# Side-chain swaps in a minibinder against a DUF302 domain-containing protein

The target was a bacterial DUF302 domain-containing protein.

Target sequence: MESNDKYGIKRAVPLAFEEALEKTKEALKAEGFGVLTEIDLKAKFKEKLDEDFGSYVILGACNPQYAFEALGKDMDIGLLLPCNVVVYEENSSTVVAAIDAKKMLSVTGSDELEQFAGDVNEMLRRAIESI

Starting binder sequence: GVPELYATFNRIIDDFFDILGELKDTGRSQDDEFAALKQDARDFAADVVNDPNFTDEEKALAIMLGSDAIQIMTPLYAAMQ

Backbone model:
Amino acid sequence: MESNDKYGIKRAVPLAFEEALEKTKEALKAEGFGVLTEIDLKAKFKEKLDEDFGSYVILGACNPQYAFEALGKDMDIGLLLPCNVVVYEENSSTVVAAIDAKKMLSVTGSDELEQFAGDVNEMLRRAIESI
Amino acid sequence: GVPELYATFNRIIDDFFDILGELKDTGRSQDDEFAALKQDARDFAADVVNDPNFTDEEKALAIMLGSDAIQIMTPLYAAMQ
Repeated sequence: MESNDKYGIKRAVPLAFEEALEKTKEALKAEGFGVLTEIDLKAKFKEKLDEDFGSYVILGACNPQYAFEALGKDMDIGLLLPCNVVVYEENSSTVVAAIDAKKMLSVTGSDELEQFAGDVNEMLRRAIESI
Repeated sequence: GVPELYATFNRIIDDFFDILGELKDTGRSQDDEFAALKQDARDFAADVVNDPNFTDEEKALAIMLGSDAIQIMTPLYAAMQ
């Protein structure tokens, strides 16, 4: 079941971490997002800091055509793109959470971006529900 | 091309985690090093945007990669202090 929290749309899924990660990438692609970046925090913390950290991946997701059109209207939108989606283990389940694009873009004060942010949130919500 | 853009992004992320490792190992502020790395991410995006040999899609990607690096690095650096 999805729920919002203070940063975005969040759902605990009854899948092992690796399966949840792959299903998340598939769900994002089905909604038109490219996964631009993938950062494995567990690996980075172990490699660079010699710290043990739970499974945690940050995915940078964006629809390139929507992003290009938004940047064409206001180059400073780049400070707020891409939309990050995180996948991490918590207790015996896996959490998938996506940034709330309306919250991100509200700092612009732009009514022109209001529909864009709503569309992005609905796409992210559908992706997360489909996992 | 696209592989070069990702290679630069990955190098910036690796450099960031080296900064975090130095902060952990020494306890000394890395504020100047982190500021320079953020500027490197901005310069990367600007260099691609201003180079006529990149496509519009590559320019948009570089903007987003530079931004994503800063979005990832900034809250992690703050949390490690």

All structures and binding outcomes described here were predicted by computation, not measured.

## D68M

The starting binder was the first parent sequence, the design that each variant was built on and compared with until one outranked it. D68M replaced an aspartate in its helix 3 that hydrogen-bonded to target T37 and N84 and lay against target P82. The variant ranked lower, and no reliable model of its complex emerged. Methionine probably could not replace the carboxylate's polar bonds.

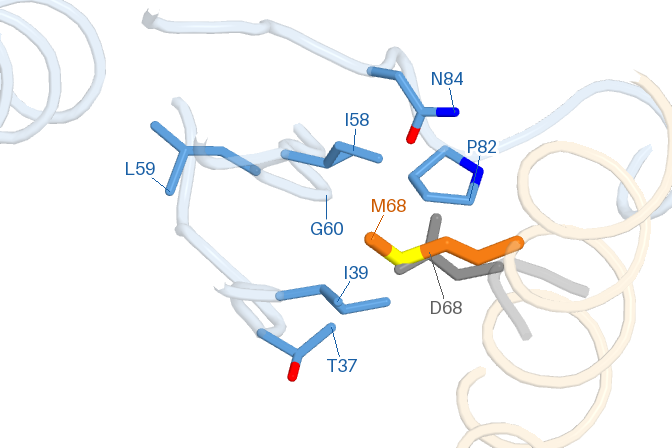
D68M, with the old side chain in gray, the new one in orange and target residues including T37, P82 and N84 in blue. Throughout, dashed lines are the polar contacts of just the one model drawn; the discussion ignores those that don't recur across predictions.

## Q71F

Binder Q71, also in helix 3, hydrogen-bonded to the backbone of target L81. Swapping it for phenylalanine was predicted to be deleterious. The binder could not be placed with confidence, though a rigid aromatic ring may fit poorly against this target loop.

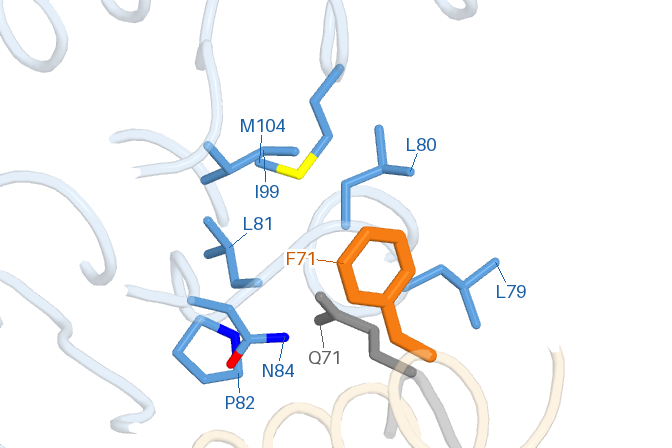
Q71F beside target L79, L80, L81 and P82.

## K24R and Q71V

K24R changed a helix 1 lysine that rested on target L49 and E51, bonding to the backbone of the former and forming a salt bridge with the latter. Q71V replaced the glutamine bonded to target L81. Predicted affinity fell, and the binding geometry was uncertain. Arginine kept the charge, whereas short, branched valine might not reach the target loop, but neither swap was tested alone.

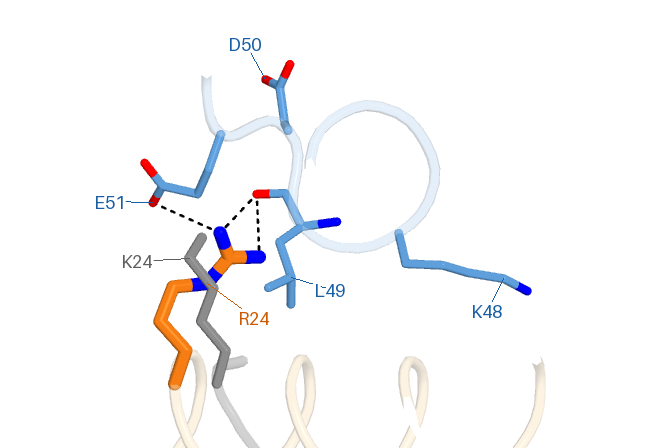
K24R near target K48, L49, D50 and E51.

## D68E

D68E lengthened the binder aspartate that contacted target T37, P82 and N84 by one methylene. This variant ranked higher and became the parent sequence. Glutamate retained the hydrogen bonds and the contact with target P82, and added packing against target T37. The longer chain apparently fitted more snugly while offering the same acidic group.

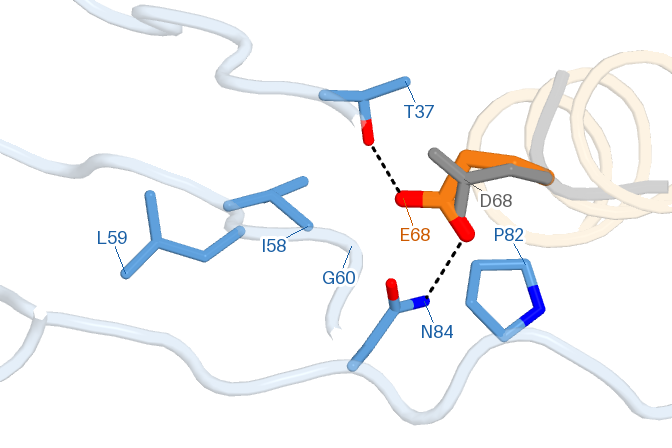
D68E with target T37, P82 and N84.

## F17Y and S67L

F17Y added a hydroxyl to a helix 1 ring nestled among target L41, K44, F45 and K48. In helix 3, S67L replaced a serine that touched target L79 and bonded to the backbone of target G78, L79 and L81. The calculation strongly disfavored the pair and gave no dependable bound structure. Burying the tyrosine hydroxyl or crowding the loop with a leucine unable to make serine's bonds could each have been responsible.

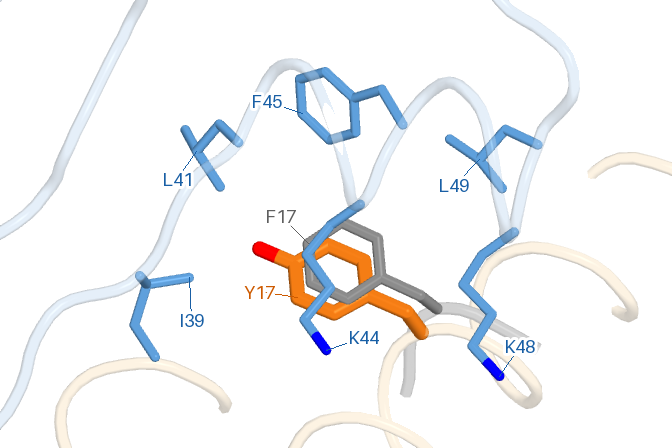
F17Y among target L41, K44, F45 and K48.

## V2S

Binder V2, at the start of helix 1, had no persistent contact with the target. Its swap to serine was predicted to be neutral and was not kept. Serine also made no lasting contact, which probably explains the tolerance, although binder Y6 lost its hydrogen bond to target L36.

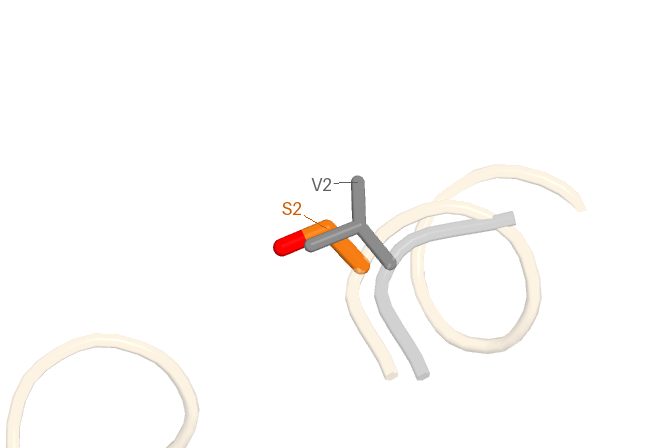
V2S, with no target residue near enough to be drawn.

## Y6V

Y6V shortened a helix 1 tyrosine that leaned on target L36 and bonded to its backbone. The variant was expected to be a weaker binder. Valine only grazed that leucine, binder F17 lost target L41, and binder E68 lost its hold on target T37, while binder M80 gained contact with target L49. Because V2S had shed the Y6 hydrogen bond at no evident cost, the lost packing seemed the likelier cause.

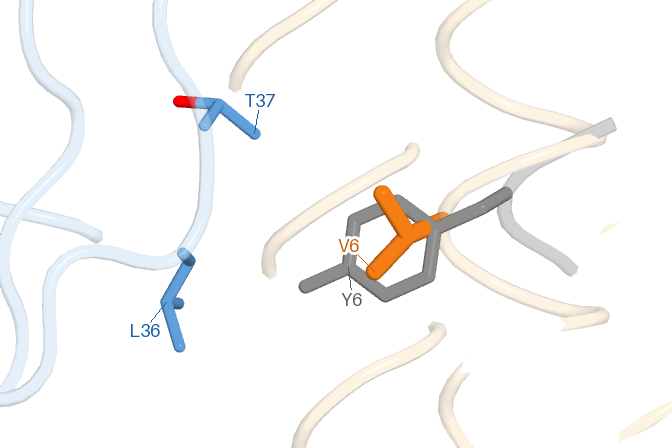
Y6V next to target L36 and T37.

## I13Y

In helix 1, I13Y replaced an isoleucine that sat against target I39. Predicted affinity fell sharply. Tyrosine still touched that residue, while binder F17 lost target L41 and binder Q71 gained a hydrogen bond to target N84. The ring may have been too bulky, but these modest shifts did not explain the size of the drop.

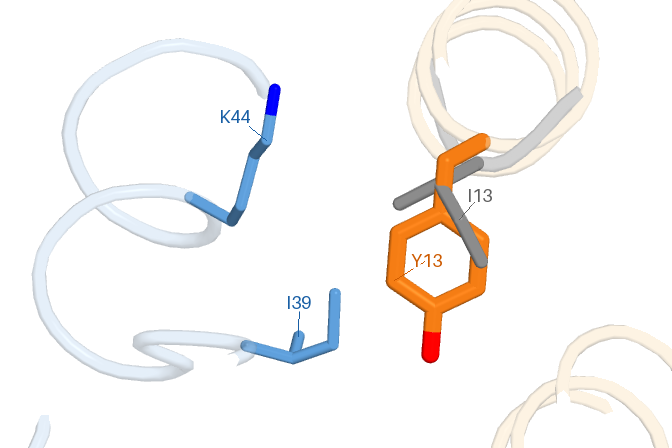
I13Y beside target I39 and K44.

## L65Q

Binder L65 in helix 3, which only brushed target T37, was swapped for glutamine. The variant ranked far lower. Glutamine bonded to the backbone of target L36, and the bond from binder Y6 moved to target V35. Binder I63 and S67 lost their packing on target G78 and L79, respectively, although binder M80 reached target L49. The leucine may have helped seat the helices despite its slight direct contact.

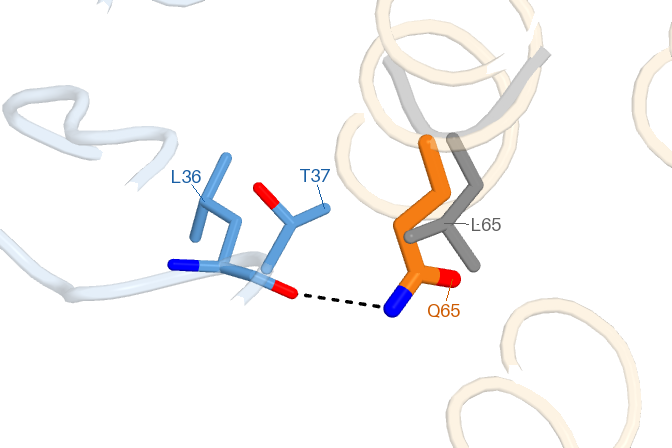
L65Q near target L36 and T37.

## A60M

A60M enlarged a helix 3 alanine that scarcely reached target L71. The swap was predicted to be beneficial and joined D68E in the parent sequence. Methionine lay across target A67, F68 and L71, so its flexible, nonpolar chain probably covered a hydrophobic helical surface that alanine had left open.

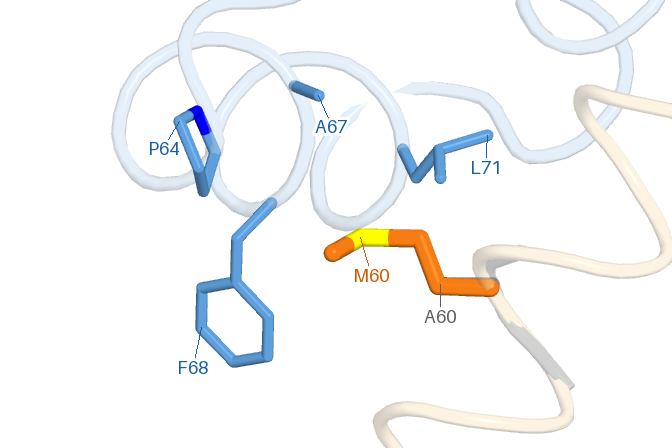
A60M with target P64, A67, F68 and L71.

## I72L

Binder I72 in helix 3 rested on the target strand residue I58. Swapping it for its isomer leucine was disfavored by the calculation. Leucine touched both target I39 and I58, so the contacts offered no clear explanation. Its branch point, farther from the backbone, may have suited the space less well.

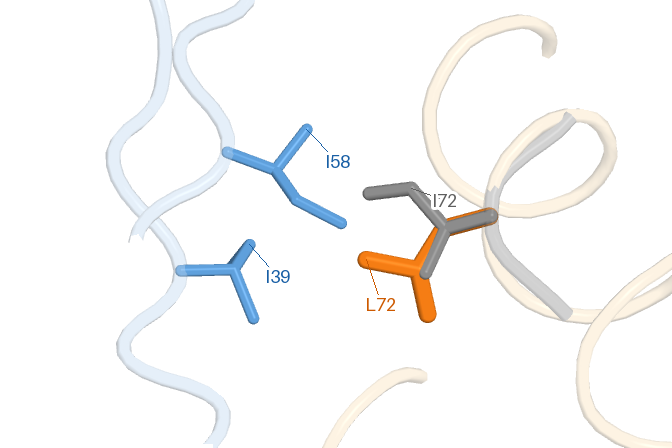
I72L beside target I39 and I58.

## E68T

E68T put a short, uncharged side chain in place of the binder glutamate that bonded to target T37 and N84 and packed against target T37 and P82. The variant was expected to be a much weaker binder. Threonine kept only the packing on target T37. Binder Q71 traded a hydrogen bond to the backbone of target P82 for one to target N84, and binder M64 met that proline. These adjustments apparently could not replace the carboxylate.

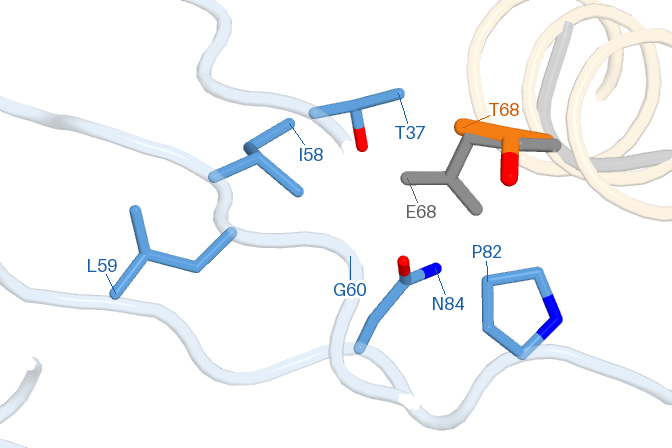
E68T near target T37, P82 and N84.

## E68R

The same glutamate, in contact with target T37, P82 and N84, was next swapped for arginine. This variant ranked far below the parent sequence, and its placement on the target was unresolved. A long, positive hydrogen-bond donor was probably a poor match for a site that had accommodated acidic acceptors.

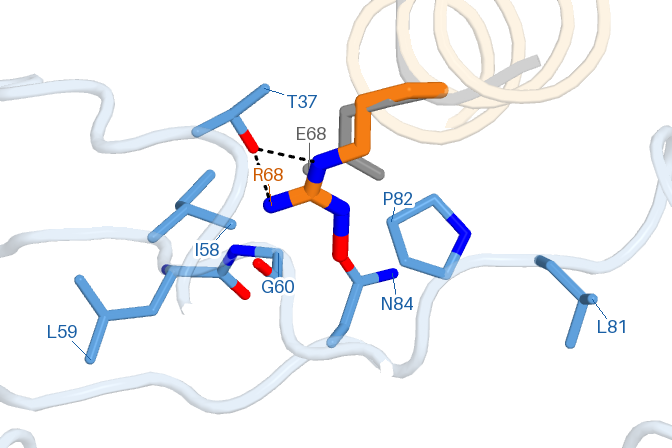
E68R with target T37, L81, P82 and N84.

## G21A and I72V

G21A added a methyl group to a helix 1 glycine that lay at the edge of contact with target K48 and L49. I72V trimmed the isoleucine resting on target I58. Predicted affinity rose, and both swaps entered the parent sequence.

Alanine packed against target L49, and valine against target I39 and I58. Binder F17 lost target L41, binder D18 lost its packing on target K48, and binder E68 lost its bond to target N84. Alanine may have steadied the helix and filled a gap, while valine kept isoleucine's branching with less bulk, but their contributions could not be separated.

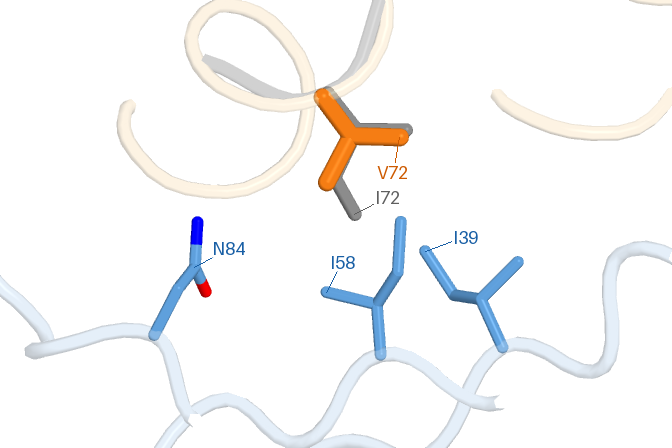
I72V near target I39, I58 and N84.

## E68T on the parent sequence with G21A and I72V

E68T was repeated now that the glutamate hydrogen-bonded only to target T37, while still packing against target T37 and P82. The swap was again predicted to be strongly deleterious. Threonine merely touched target T37, and binder Q71 again switched a bond from target P82 to N84. This suggested that glutamate's value went beyond its earlier bond to target N84.

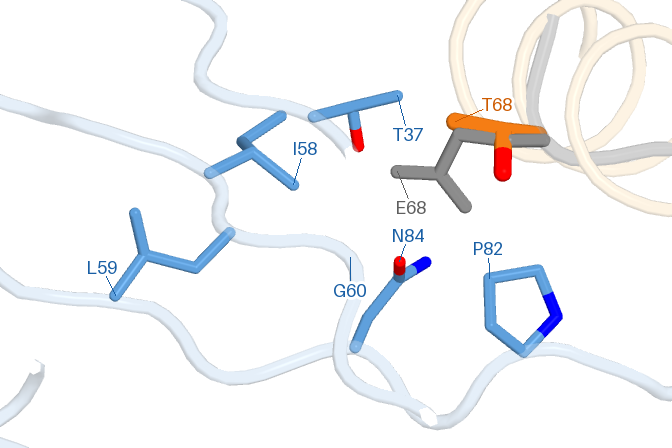
E68T beside target T37, I58, P82 and N84.

## Q71M

Binder Q71, by now bonded to the backbone of target L81 and P82, was swapped for methionine. Predicted affinity was essentially unchanged, and glutamine was retained. Methionine lay along target L80, L81 and P82. Packing by a flexible chain of similar length apparently made up for the hydrogen bonds.

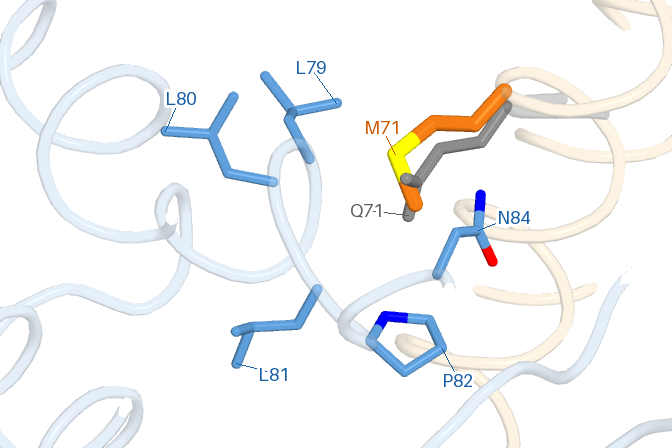
Q71M alongside target L80, L81 and P82.

## Q71L and M80Y

Q71L removed the same bonds to the target loop, while M80Y replaced a methionine at the end of helix 3 that only skimmed target L49. The variant ranked about level with the parent sequence and was not adopted. Leucine made just glancing contacts, but tyrosine packed against target F45, L49 and E51 and hydrogen-bonded to the last. Binder L20 also reached target F45, and binder E68 regained target N84. Gains around the tyrosine may have offset losses at the loop.

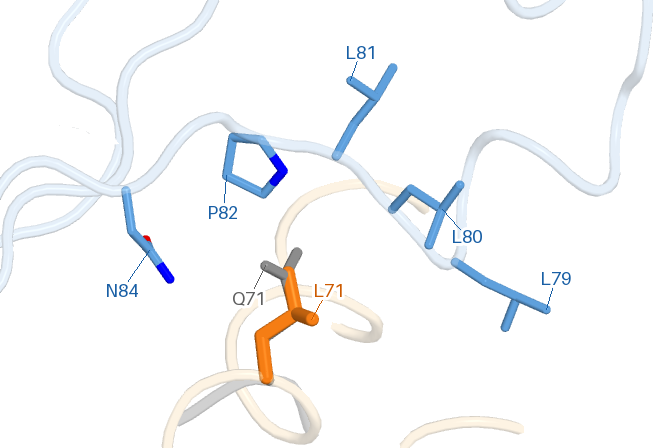
Q71L near target L79, L80, L81, P82 and N84.

## M64Y and V72W

Both swaps placed aromatic rings in helix 3, where M64 touched target L36 and C62 and V72 touched target I39 and I58. The variant was heavily disfavored by the calculation. The rings kept those partners, and binder L76 and M80 gained target F45, but binder Y6 and L61 both lost target L36. The added bulk may have tilted the binder, though neither swap could be singled out.

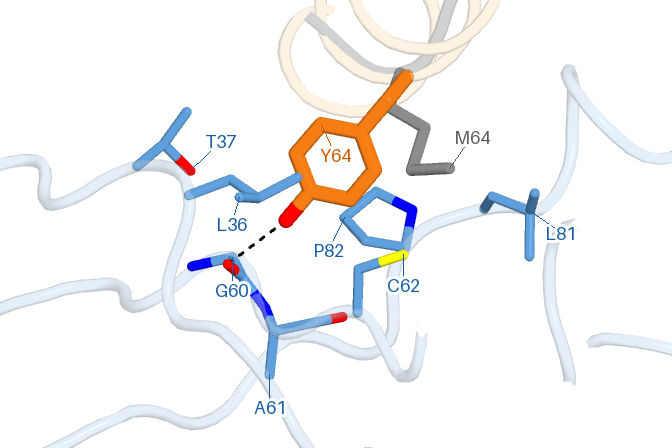
M64Y with target L36, C62, L81 and P82.

## The final design and what the predictions favored

The best design carried G21A, A60M, D68E and I72V. It ranked far higher than the starting binder, and its interface was predicted with confidence.

Final binder sequence: GVPELYATFNRIIDDFFDILAELKDTGRSQDDEFAALKQDARDFAADVVNDPNFTDEEKMLAIMLGSEAIQVMTPLYAAMQ

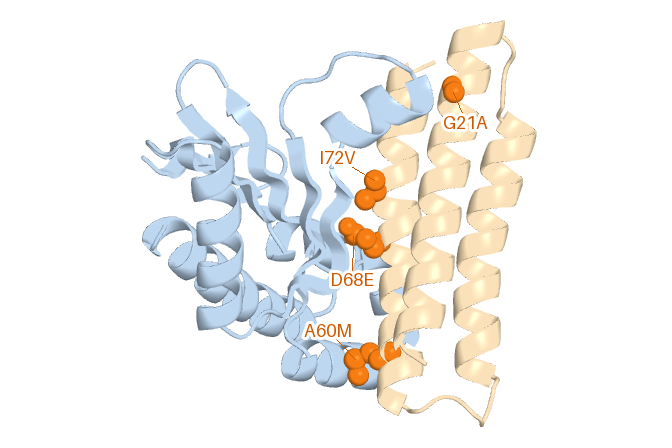
The final complex, with the target in pale blue, the binder in pale orange and side chains that differ from the start as orange spheres.

In binder helix 3, the predictions favored an acid at position 68, preferably glutamate, facing target T37 and P82, and a methionine at 60 against target A67, F68 and L71. Compact, beta-branched valine or isoleucine suited position 72. The target loop around L81 was met by binder S67 and by an unbranched glutamine or methionine at 71, while binder L61 and M64 covered target L36.

In helix 1, the favored design kept tyrosine at 6 against target L36, nonpolar F9 and I13 against target I39, and phenylalanine at 17 against target F45. Binder L20 and the small A21 met target L49. Binder D14, D18 and K24 paired with the opposite charges of target K44, K48 and E51, respectively.

The predictions argued against removing the acid at binder position 68, shrinking Y6, making L65 polar, or placing aromatic rings at 13 or 71. Extra bulk at 17 and 67, or at 64 and 72, was also disfavored, although that evidence came only from paired swaps.